The target is a bacterial endonuclease domain-containing protein: MPERLTPLARRLRREATHAERKVWNMLRERPLGFKFRRQQPVEGHIAEFACSEVKLIIEVDGGQHFENAEDDARTLKLEAAGRTVIRFWNIDVHEAMDGVYDQVADALRALQHVQQPPHPEDGFQE

The starting binder is a nanobody, numbered sequentially along its chain: QVQLVESGGGLVQAGGSLRLSCAASGSTGRITFAGWYRQAPGKQRELVAAIYSNGRTYYADSVKGRFTLSRDNAKNTVYLQMNSLKPEDTAVYYCNVISYRPYWGQGTQVTVSS

Co-folded model of the target and the binder:
Amino acid sequence: MPERLTPLARRLRREATHAERKVWNMLRERPLGFKFRRQQPVEGHIAEFACSEVKLIIEVDGGQHFENAEDDARTLKLEAAGRTVIRFWNIDVHEAMDGVYDQVADALRALQHVQQPPHPEDGFQE
Amino acid sequence: QVQLVESGGGLVQAGGSLRLSCAASGSTGRITFAGWYRQAPGKQRELVAAIYSNGRTYYADSVKGRFTLSRDNAKNTVYLQMNSLKPEDTAVYYCNVISYRPYWGQGTQVTVSS
Repeated sequence: MPERLTPLARRLRREATHAERKVWNMLRERPLGFKFRRQQPVEGHIAEFACSEVKLIIEVDGGQHFENAEDDARTLKLEAAGRTVIRFWNIDVHEAMDGVYDQVADALRALQHVQQPPHPEDGFQE
Repeated sequence: QVQLVESGGGLVQAGGSLRLSCAASGSTGRITFAGWYRQAPGKQRELVAAIYSNGRTYYADSVKGRFTLSRDNAKNTVYLQMNSLKPEDTAVYYCNVISYRPYWGQGTQVTVSS
């Protein structure tokens, strides 16, 4: 590795890893019966958590502000591939995990309805 | 930091219309989800309408055909057009917007009288 992490960057990475583990511990219990996979290849990228059944991707943001442009570009590519991306801040995971669960559950319920068979050729218009 | 400003609620007679607005201010970044929830007294909060990151929309069965969700990306604003309002639509309506994390508005009261 040509670069070294600063003390602050190392702390932020540890906190993100802990947040990712908390989210995985919830997702591996198959909320509402939906199966999630970790580190799933999706359209040339690696999704942190993916549910293929409803094309939902969940990612935990580590809070590195200087890297936000790369996160936005990644999200755009996943969305162009038909995926829905929901992001959580690692602090929300640590401090408000029940809220994280509720929003994931709401998305799973709603996206079941969006997954109804599309009409030929053109999908929904917003 | 993102702040949501909700507006457009109020008192309206049954059969009338209201348009709710949710303007996201501050450094919002890319909005990947926007939706409206509502909560009537003594009931649980329910998702009413949503637009997901790929542009697909969701409407609860109780509002299909009457409510229309739209957005203005230049203004970072999401709208809920509510037509043919019924007393059963009376609730506090909450905007929920996700960019880097979920944000919630403070709620706006909608009251539909018969």

All structures and binding outcomes here are computational predictions, and none has been measured.

Problem: What does T32→I/Y58→R, in the nanobody's CDR1 and CDR2 loops, do?

Solution: It is predicted to impair binding severely. Binder T32 hydrogen-bonds to the backbone of target V85, and binder Y58 rests on the target helix at A110 and H113. The mutant cannot be placed reliably, and neither mutation can be blamed alone.

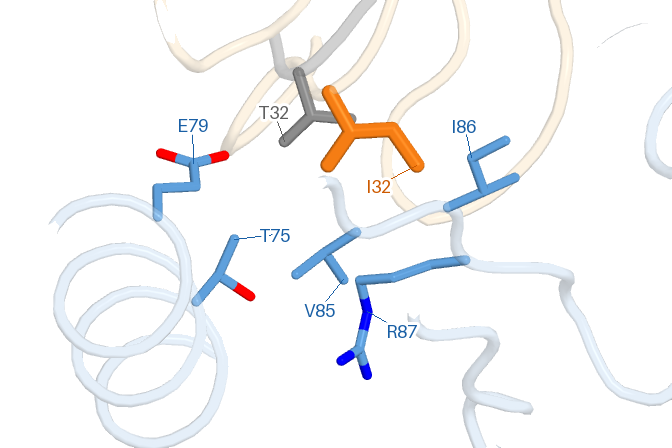
T32→I, overlaid on the earlier pose near target V85 and R87, with the old side chain gray, the new orange and target residues blue. In every panel, a dashed line is a polar contact in that particular model; the text goes by what most predictions agree on, which may be fewer bonds.

Problem: How does G29→S/P102→I, in CDR1 and CDR3, compare with the start?

Solution: It ranks better and becomes the running best. Binder position 29 makes no lasting contact either way. At 102, proline touches target F88 and Q103; in a shifted pose, isoleucine touches target F88 and D92, with a hydrogen bond from its backbone to D92. Gaining the backbone NH that proline lacks may help, though neither mutation is tested alone.

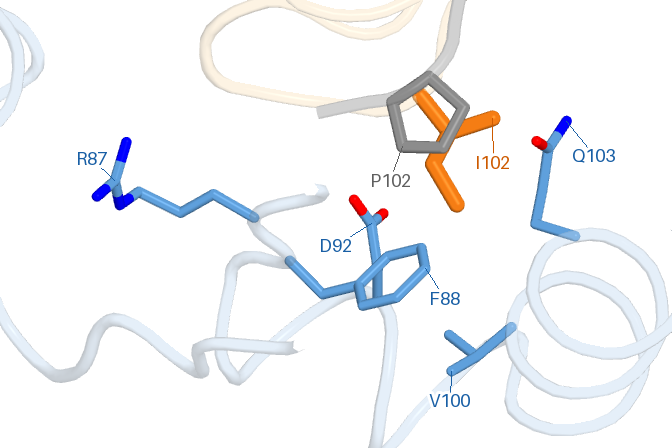
P102→I beside target F88, D92 and Q103.

Problem: What follows from Y52→N in CDR2?

Solution: Predicted binding is about the same, so the running best stands. Tyrosine lies against target T84, I86, A107 and A110, whereas asparagine, in a different pose, touches target V114 and hydrogen-bonds to its backbone. Similar rankings can hide different interfaces.

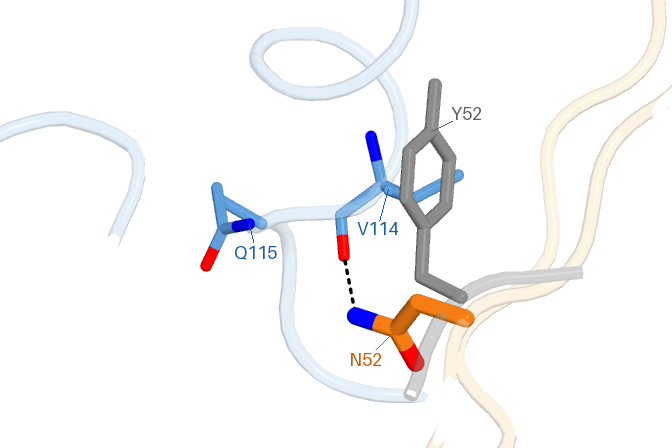
Y52→N near target V114 and Q115, with the old binder overlaid on the new pose.

Problem: How does the neighboring S53→N fare?

Solution: It is expected to hurt. Both side chains hydrogen-bond to target E79, but only serine also bonds to the backbone of target V85. The longer amide may be poorly placed to replace the hydroxyl.

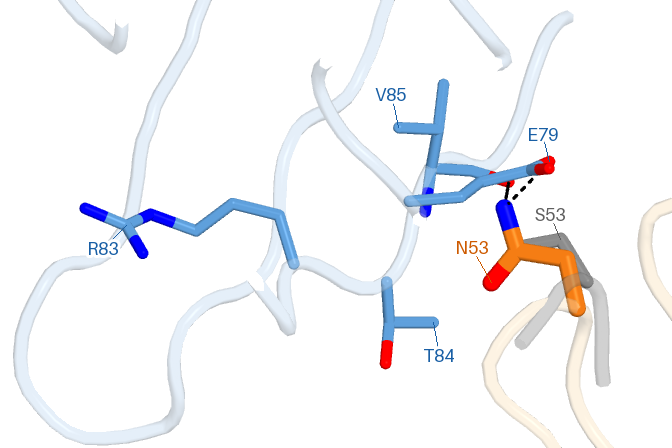
S53→N beside target E79 and V85.

Problem: What is the effect of Y58→Q in CDR2?

Solution: The mutant ranks far worse. Tyrosine leans on target A110, while glutamine yields no trustworthy pose. A flexible polar chain probably covers this helix surface less well than a broad ring.

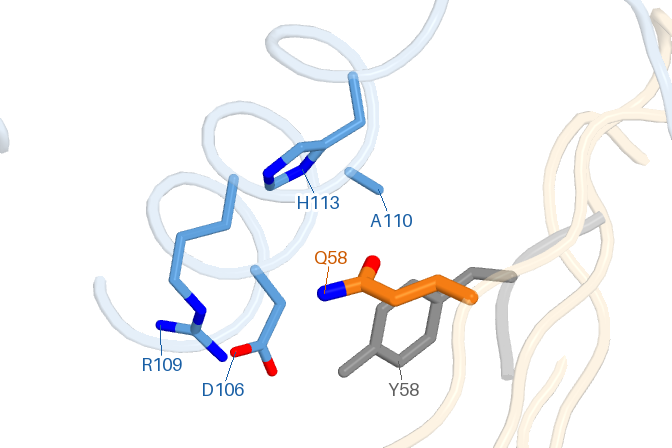
Y58→Q near target A110 and H113.

Problem: What happens with Y52→L/Y58→G?

Solution: The pair is predicted to impair binding. The pose shifts, and binder L52 touches target T84 and L111, giving up I86, A107 and A110. Binder G58 only grazes target A110 and H113. Losing the ring at 58 is a plausible cause, consistent with the glutamine result.

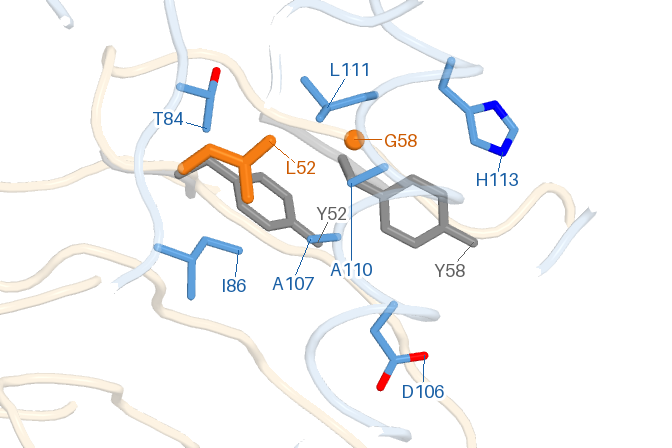
Y52→L/Y58→G among target T84, A110, L111 and H113.

Problem: Where does I98→Q, in CDR3, rank?

Solution: It ranks far worse. Isoleucine sits against target Q103, and the mutant has no dependable pose. Although that partner is polar, the site seems to prefer nonpolar packing to another amide.

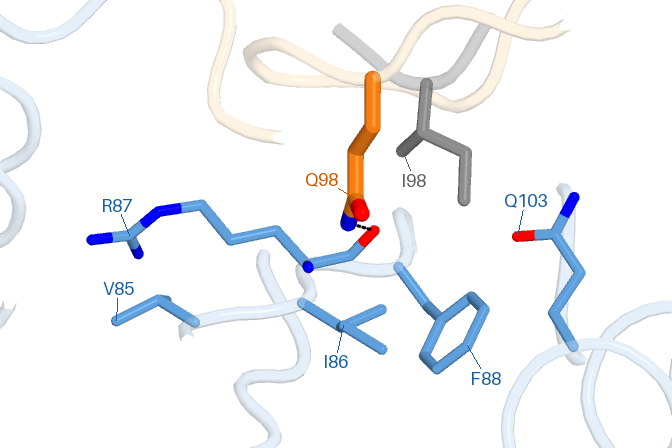
I98→Q near target I86, F88 and Q103.

Problem: What does N54→T do in CDR2?

Solution: This mutation is expected to hurt. Threonine keeps the contact with target E79 but loses asparagine's hydrogen bond to target T84, perhaps because its hydroxyl has less reach.

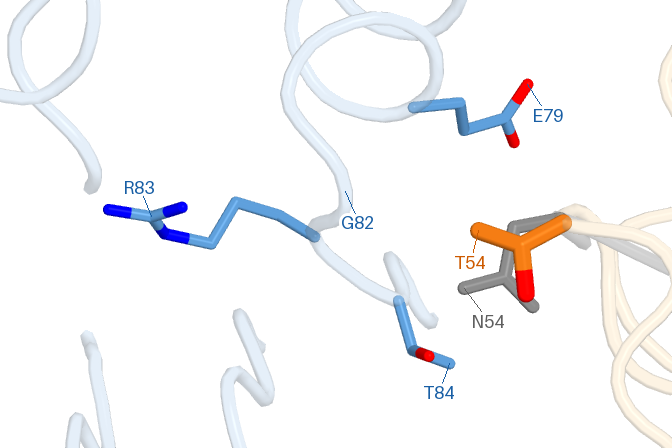
N54→T beside target E79 and T84.

Problem: How does T32→D, in CDR1, fare?

Solution: It is predicted to improve binding and joins the running best. Threonine by now only brushes the target strand from V85 to R87. Aspartate touches target I86, hydrogen-bonds to the backbone of R87 and forms a salt bridge with its side chain. Binder I98 also gains contact with target F88, and binder R30 with target T75. These gains apparently outweigh the like charges brought together: binder D32 near target E79, and binder R30 near target R87.

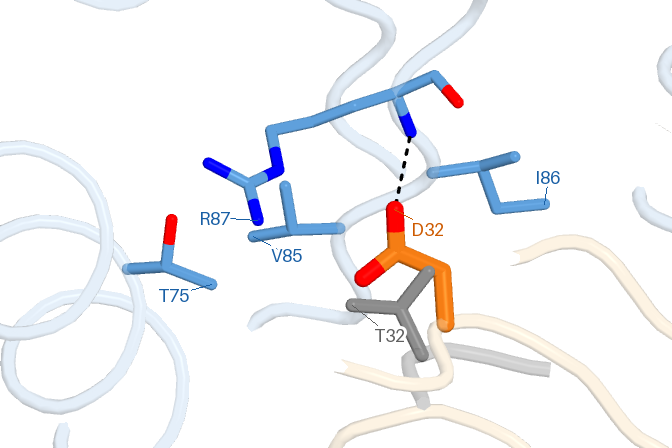
T32→D beside target V85, I86 and R87.

Problem: What comes of Y52→R/R56→K in CDR2?

Solution: A large loss of binding is predicted. In the running best, binder Y52 covers target T84, I86, A107, A110 and L111, while binder R56 hydrogen-bonds to target T84 and Q116. The mutant's placement is uncertain. A charge on that mostly nonpolar patch may be costly, but the lysine could also contribute.

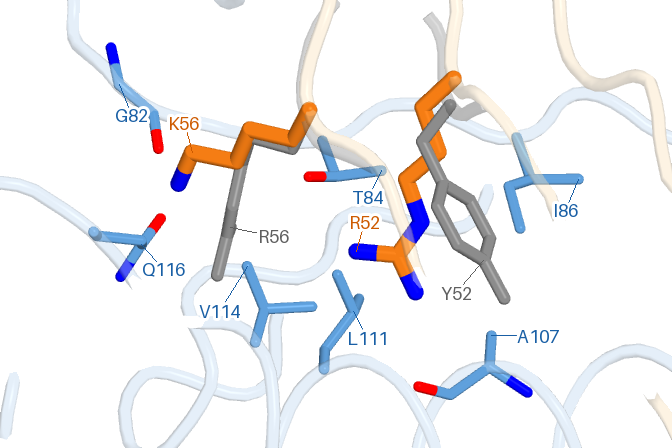
Y52→R/R56→K, overlaid on the earlier pose near target T84, L111 and Q116.

Problem: What does Y52→L do by itself?

Solution: It ranks about the same and is not kept. Of tyrosine's partners, leucine retains only target L111, and binder N54 loses a hydrogen bond to the backbone of target R83. The contacts do not explain why this costs so little.

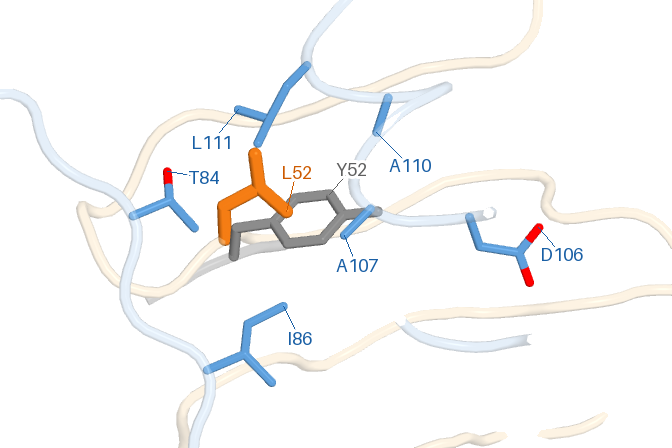
Y52→L near target I86, A107 and L111.

Problem: How does Y52→W/Y100→R, in CDR2 and CDR3, compare?

Solution: Little change is expected, and the running best stays. Tryptophan covers the same patch as tyrosine. At binder position 100, arginine gives up the ring's contacts with target R87 and W89, keeps the backbone hydrogen bond with W89, and forms a salt bridge with target D61. Gains and losses may cancel.

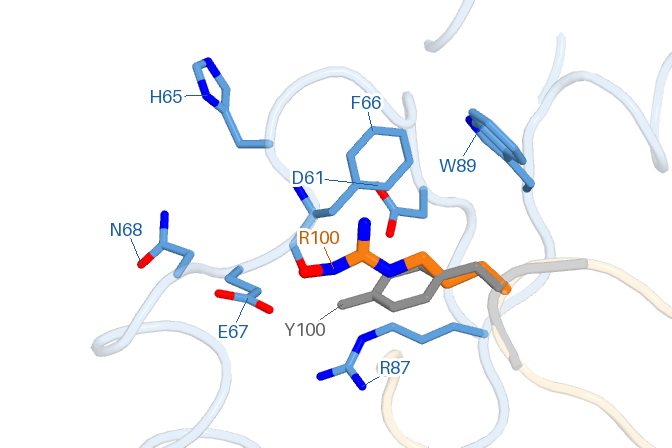
Y100→R near target D61, R87 and W89.

Problem: What is the effect of R101→I in CDR3?

Solution: It is expected to hurt badly. Arginine lies along target W89, I91 and D92, forming a salt bridge with D92, and the mutant finds no convincing pose. The cause could involve the lost contacts or an awkward fit of the branched side chain.

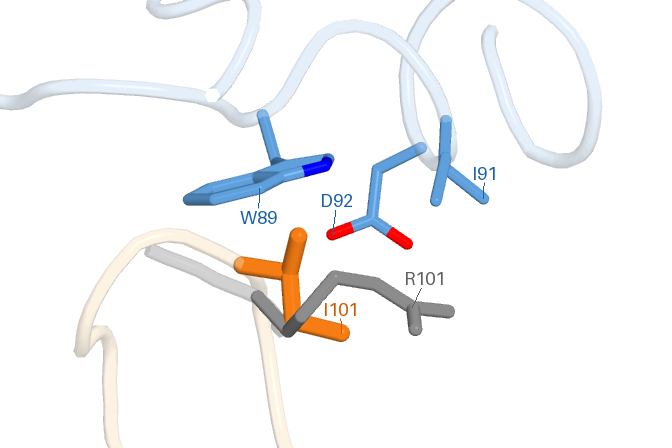
R101→I, overlaid on the earlier pose near target W89, I91 and D92.

Problem: What happens with S53→D/Y100→L?

Solution: This mutant ranks far worse. Its pose is different, and binder position 53 loses its hydrogen bonds to target E79 and V85. Binder L100 touches target V85, and its backbone pairs with target R87 instead of W89. Repulsion between the aspartate and target E79 may contribute, as may losing the ring.

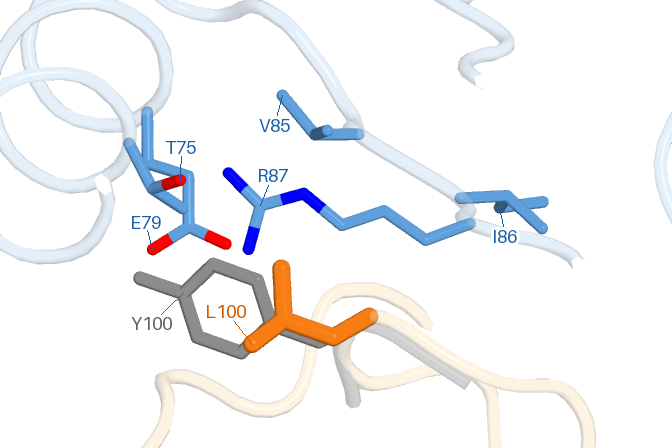
Y100→L near target V85 and R87, with the old binder overlaid on the new pose.

Problem: Where does R56→V, in CDR2, rank?

Solution: It ranks better and is carried forward. Arginine's hydrogen bonds to target T84 and Q116 give way to packing against target V114. A compact nonpolar contact may be worth more here than polar bonds that must compete with water and restrain a long side chain.

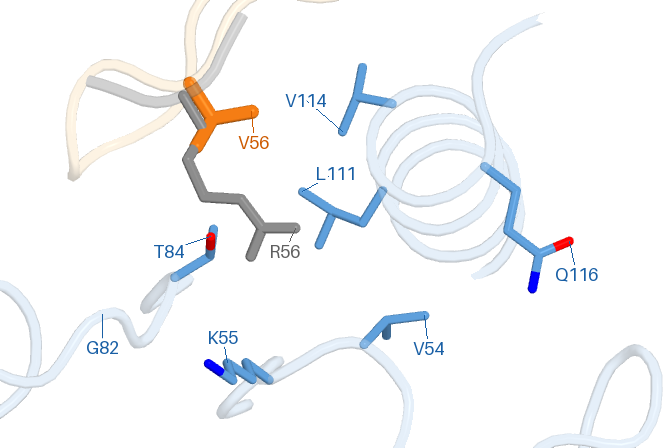
R56→V near target T84, V114 and Q116.

Problem: What does S53→Y/R101→G do?

Solution: The pair is expected to help, giving a new running best. At binder position 53, hydrogen bonds to target E79 and V85 are traded for contact with target L76. Binder G101 scarcely reaches target W89 and D92, and the salt bridge is gone. Meanwhile, binder Y100 gains a hydrogen bond to target D71, and binder I102 meets target G99 but loses its bond to D92. Glycine may let the loop settle in a way that isoleucine at 101 does not, though the credit cannot be divided between the mutations.

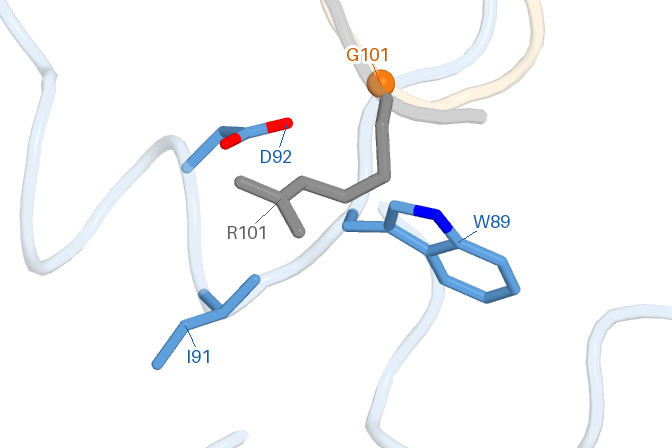
R101→G beside target W89, I91 and D92.

Problem: How does Y52→L/I98→L fare?

Solution: Predicted binding hardly moves, so neither mutation is kept. Binder L52 retains target T84 and L111 but loses I86, while binder L98 retains target I86 and F88 but loses Q103. New contacts from binder F33 to target D106 and A107 may offset these losses and others at binder N54.

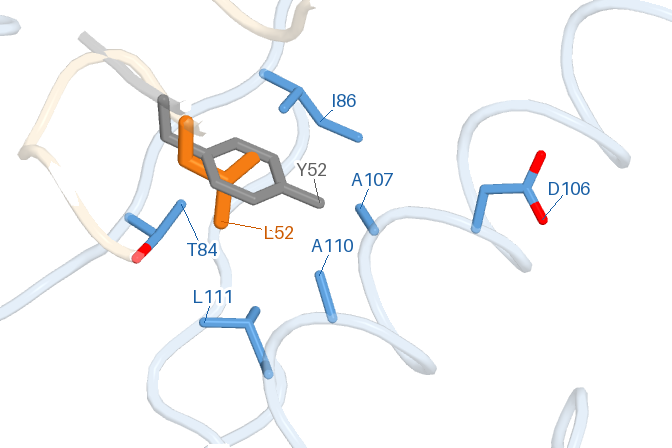
Y52→L near target T84, I86 and L111.

Problem: What follows from T57→I in CDR2?

Solution: It ranks about level with the running best, which stays. Either side chain only skims target V114, probably leaving little for the mutation to change.

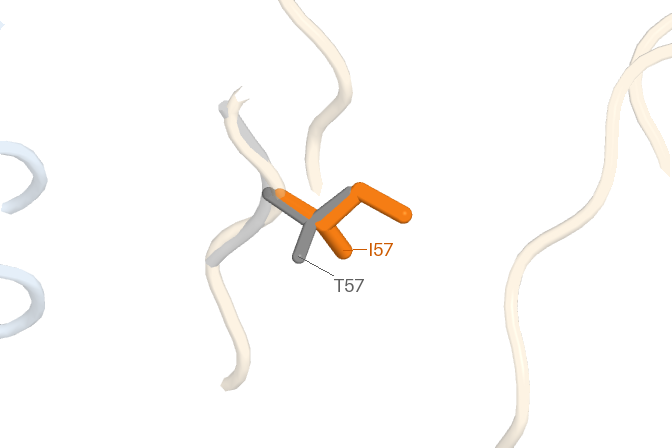
T57→I, with no target residue close enough to draw.

The overall best design carries G29→S/T32→D/S53→Y/R56→V/R101→G/P102→I and ranks far better than the start: QVQLVESGGGLVQAGGSLRLSCAASGSTSRIDFAGWYRQAPGKQRELVAAIYYNGVTYYADSVKGRFTLSRDNAKNTVYLQMNSLKPEDTAVYYCNVISYGIYWGQGTQVTVSS

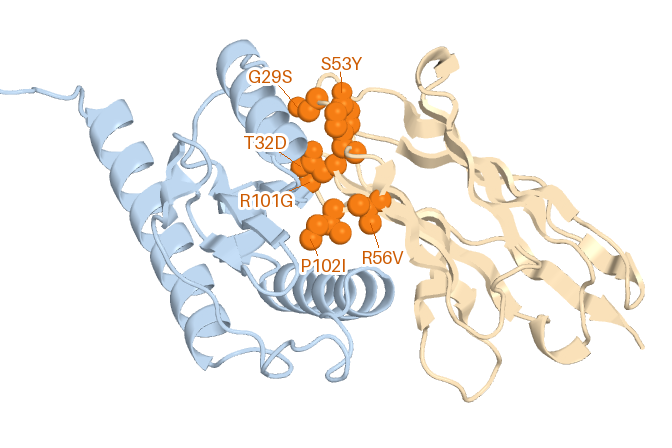
The final complex, with the target pale blue, the binder pale orange and the mutated side chains as orange spheres.

The predictions favor a binder that engages both the target strand from T84 to W89 and the helix beside it. Along the strand, they favor aspartate at binder position 32 for target R87, asparagine at 54 for target T84, and nonpolar side chains at 98 and 102 around target F88. The backbone of binder residue 100 pairs with target W89. On the helix, they favor tyrosine at binder position 58 over target A110 and valine at 56 against target V114. Binder Y37 and N96, never varied, hydrogen-bond to target D106 and Q103.

Binder Y53 and G101 are favored as a pair, which suggests that the salt bridge to target D92 is dispensable. Binder position 52 accepts several uncharged side chains. The predictions disfavor glutamine at 58 or 98, asparagine at 53, threonine at 54 and isoleucine at 101, along with the combinations T32→I/Y58→R, Y52→L/Y58→G, Y52→R/R56→K and S53→D/Y100→L.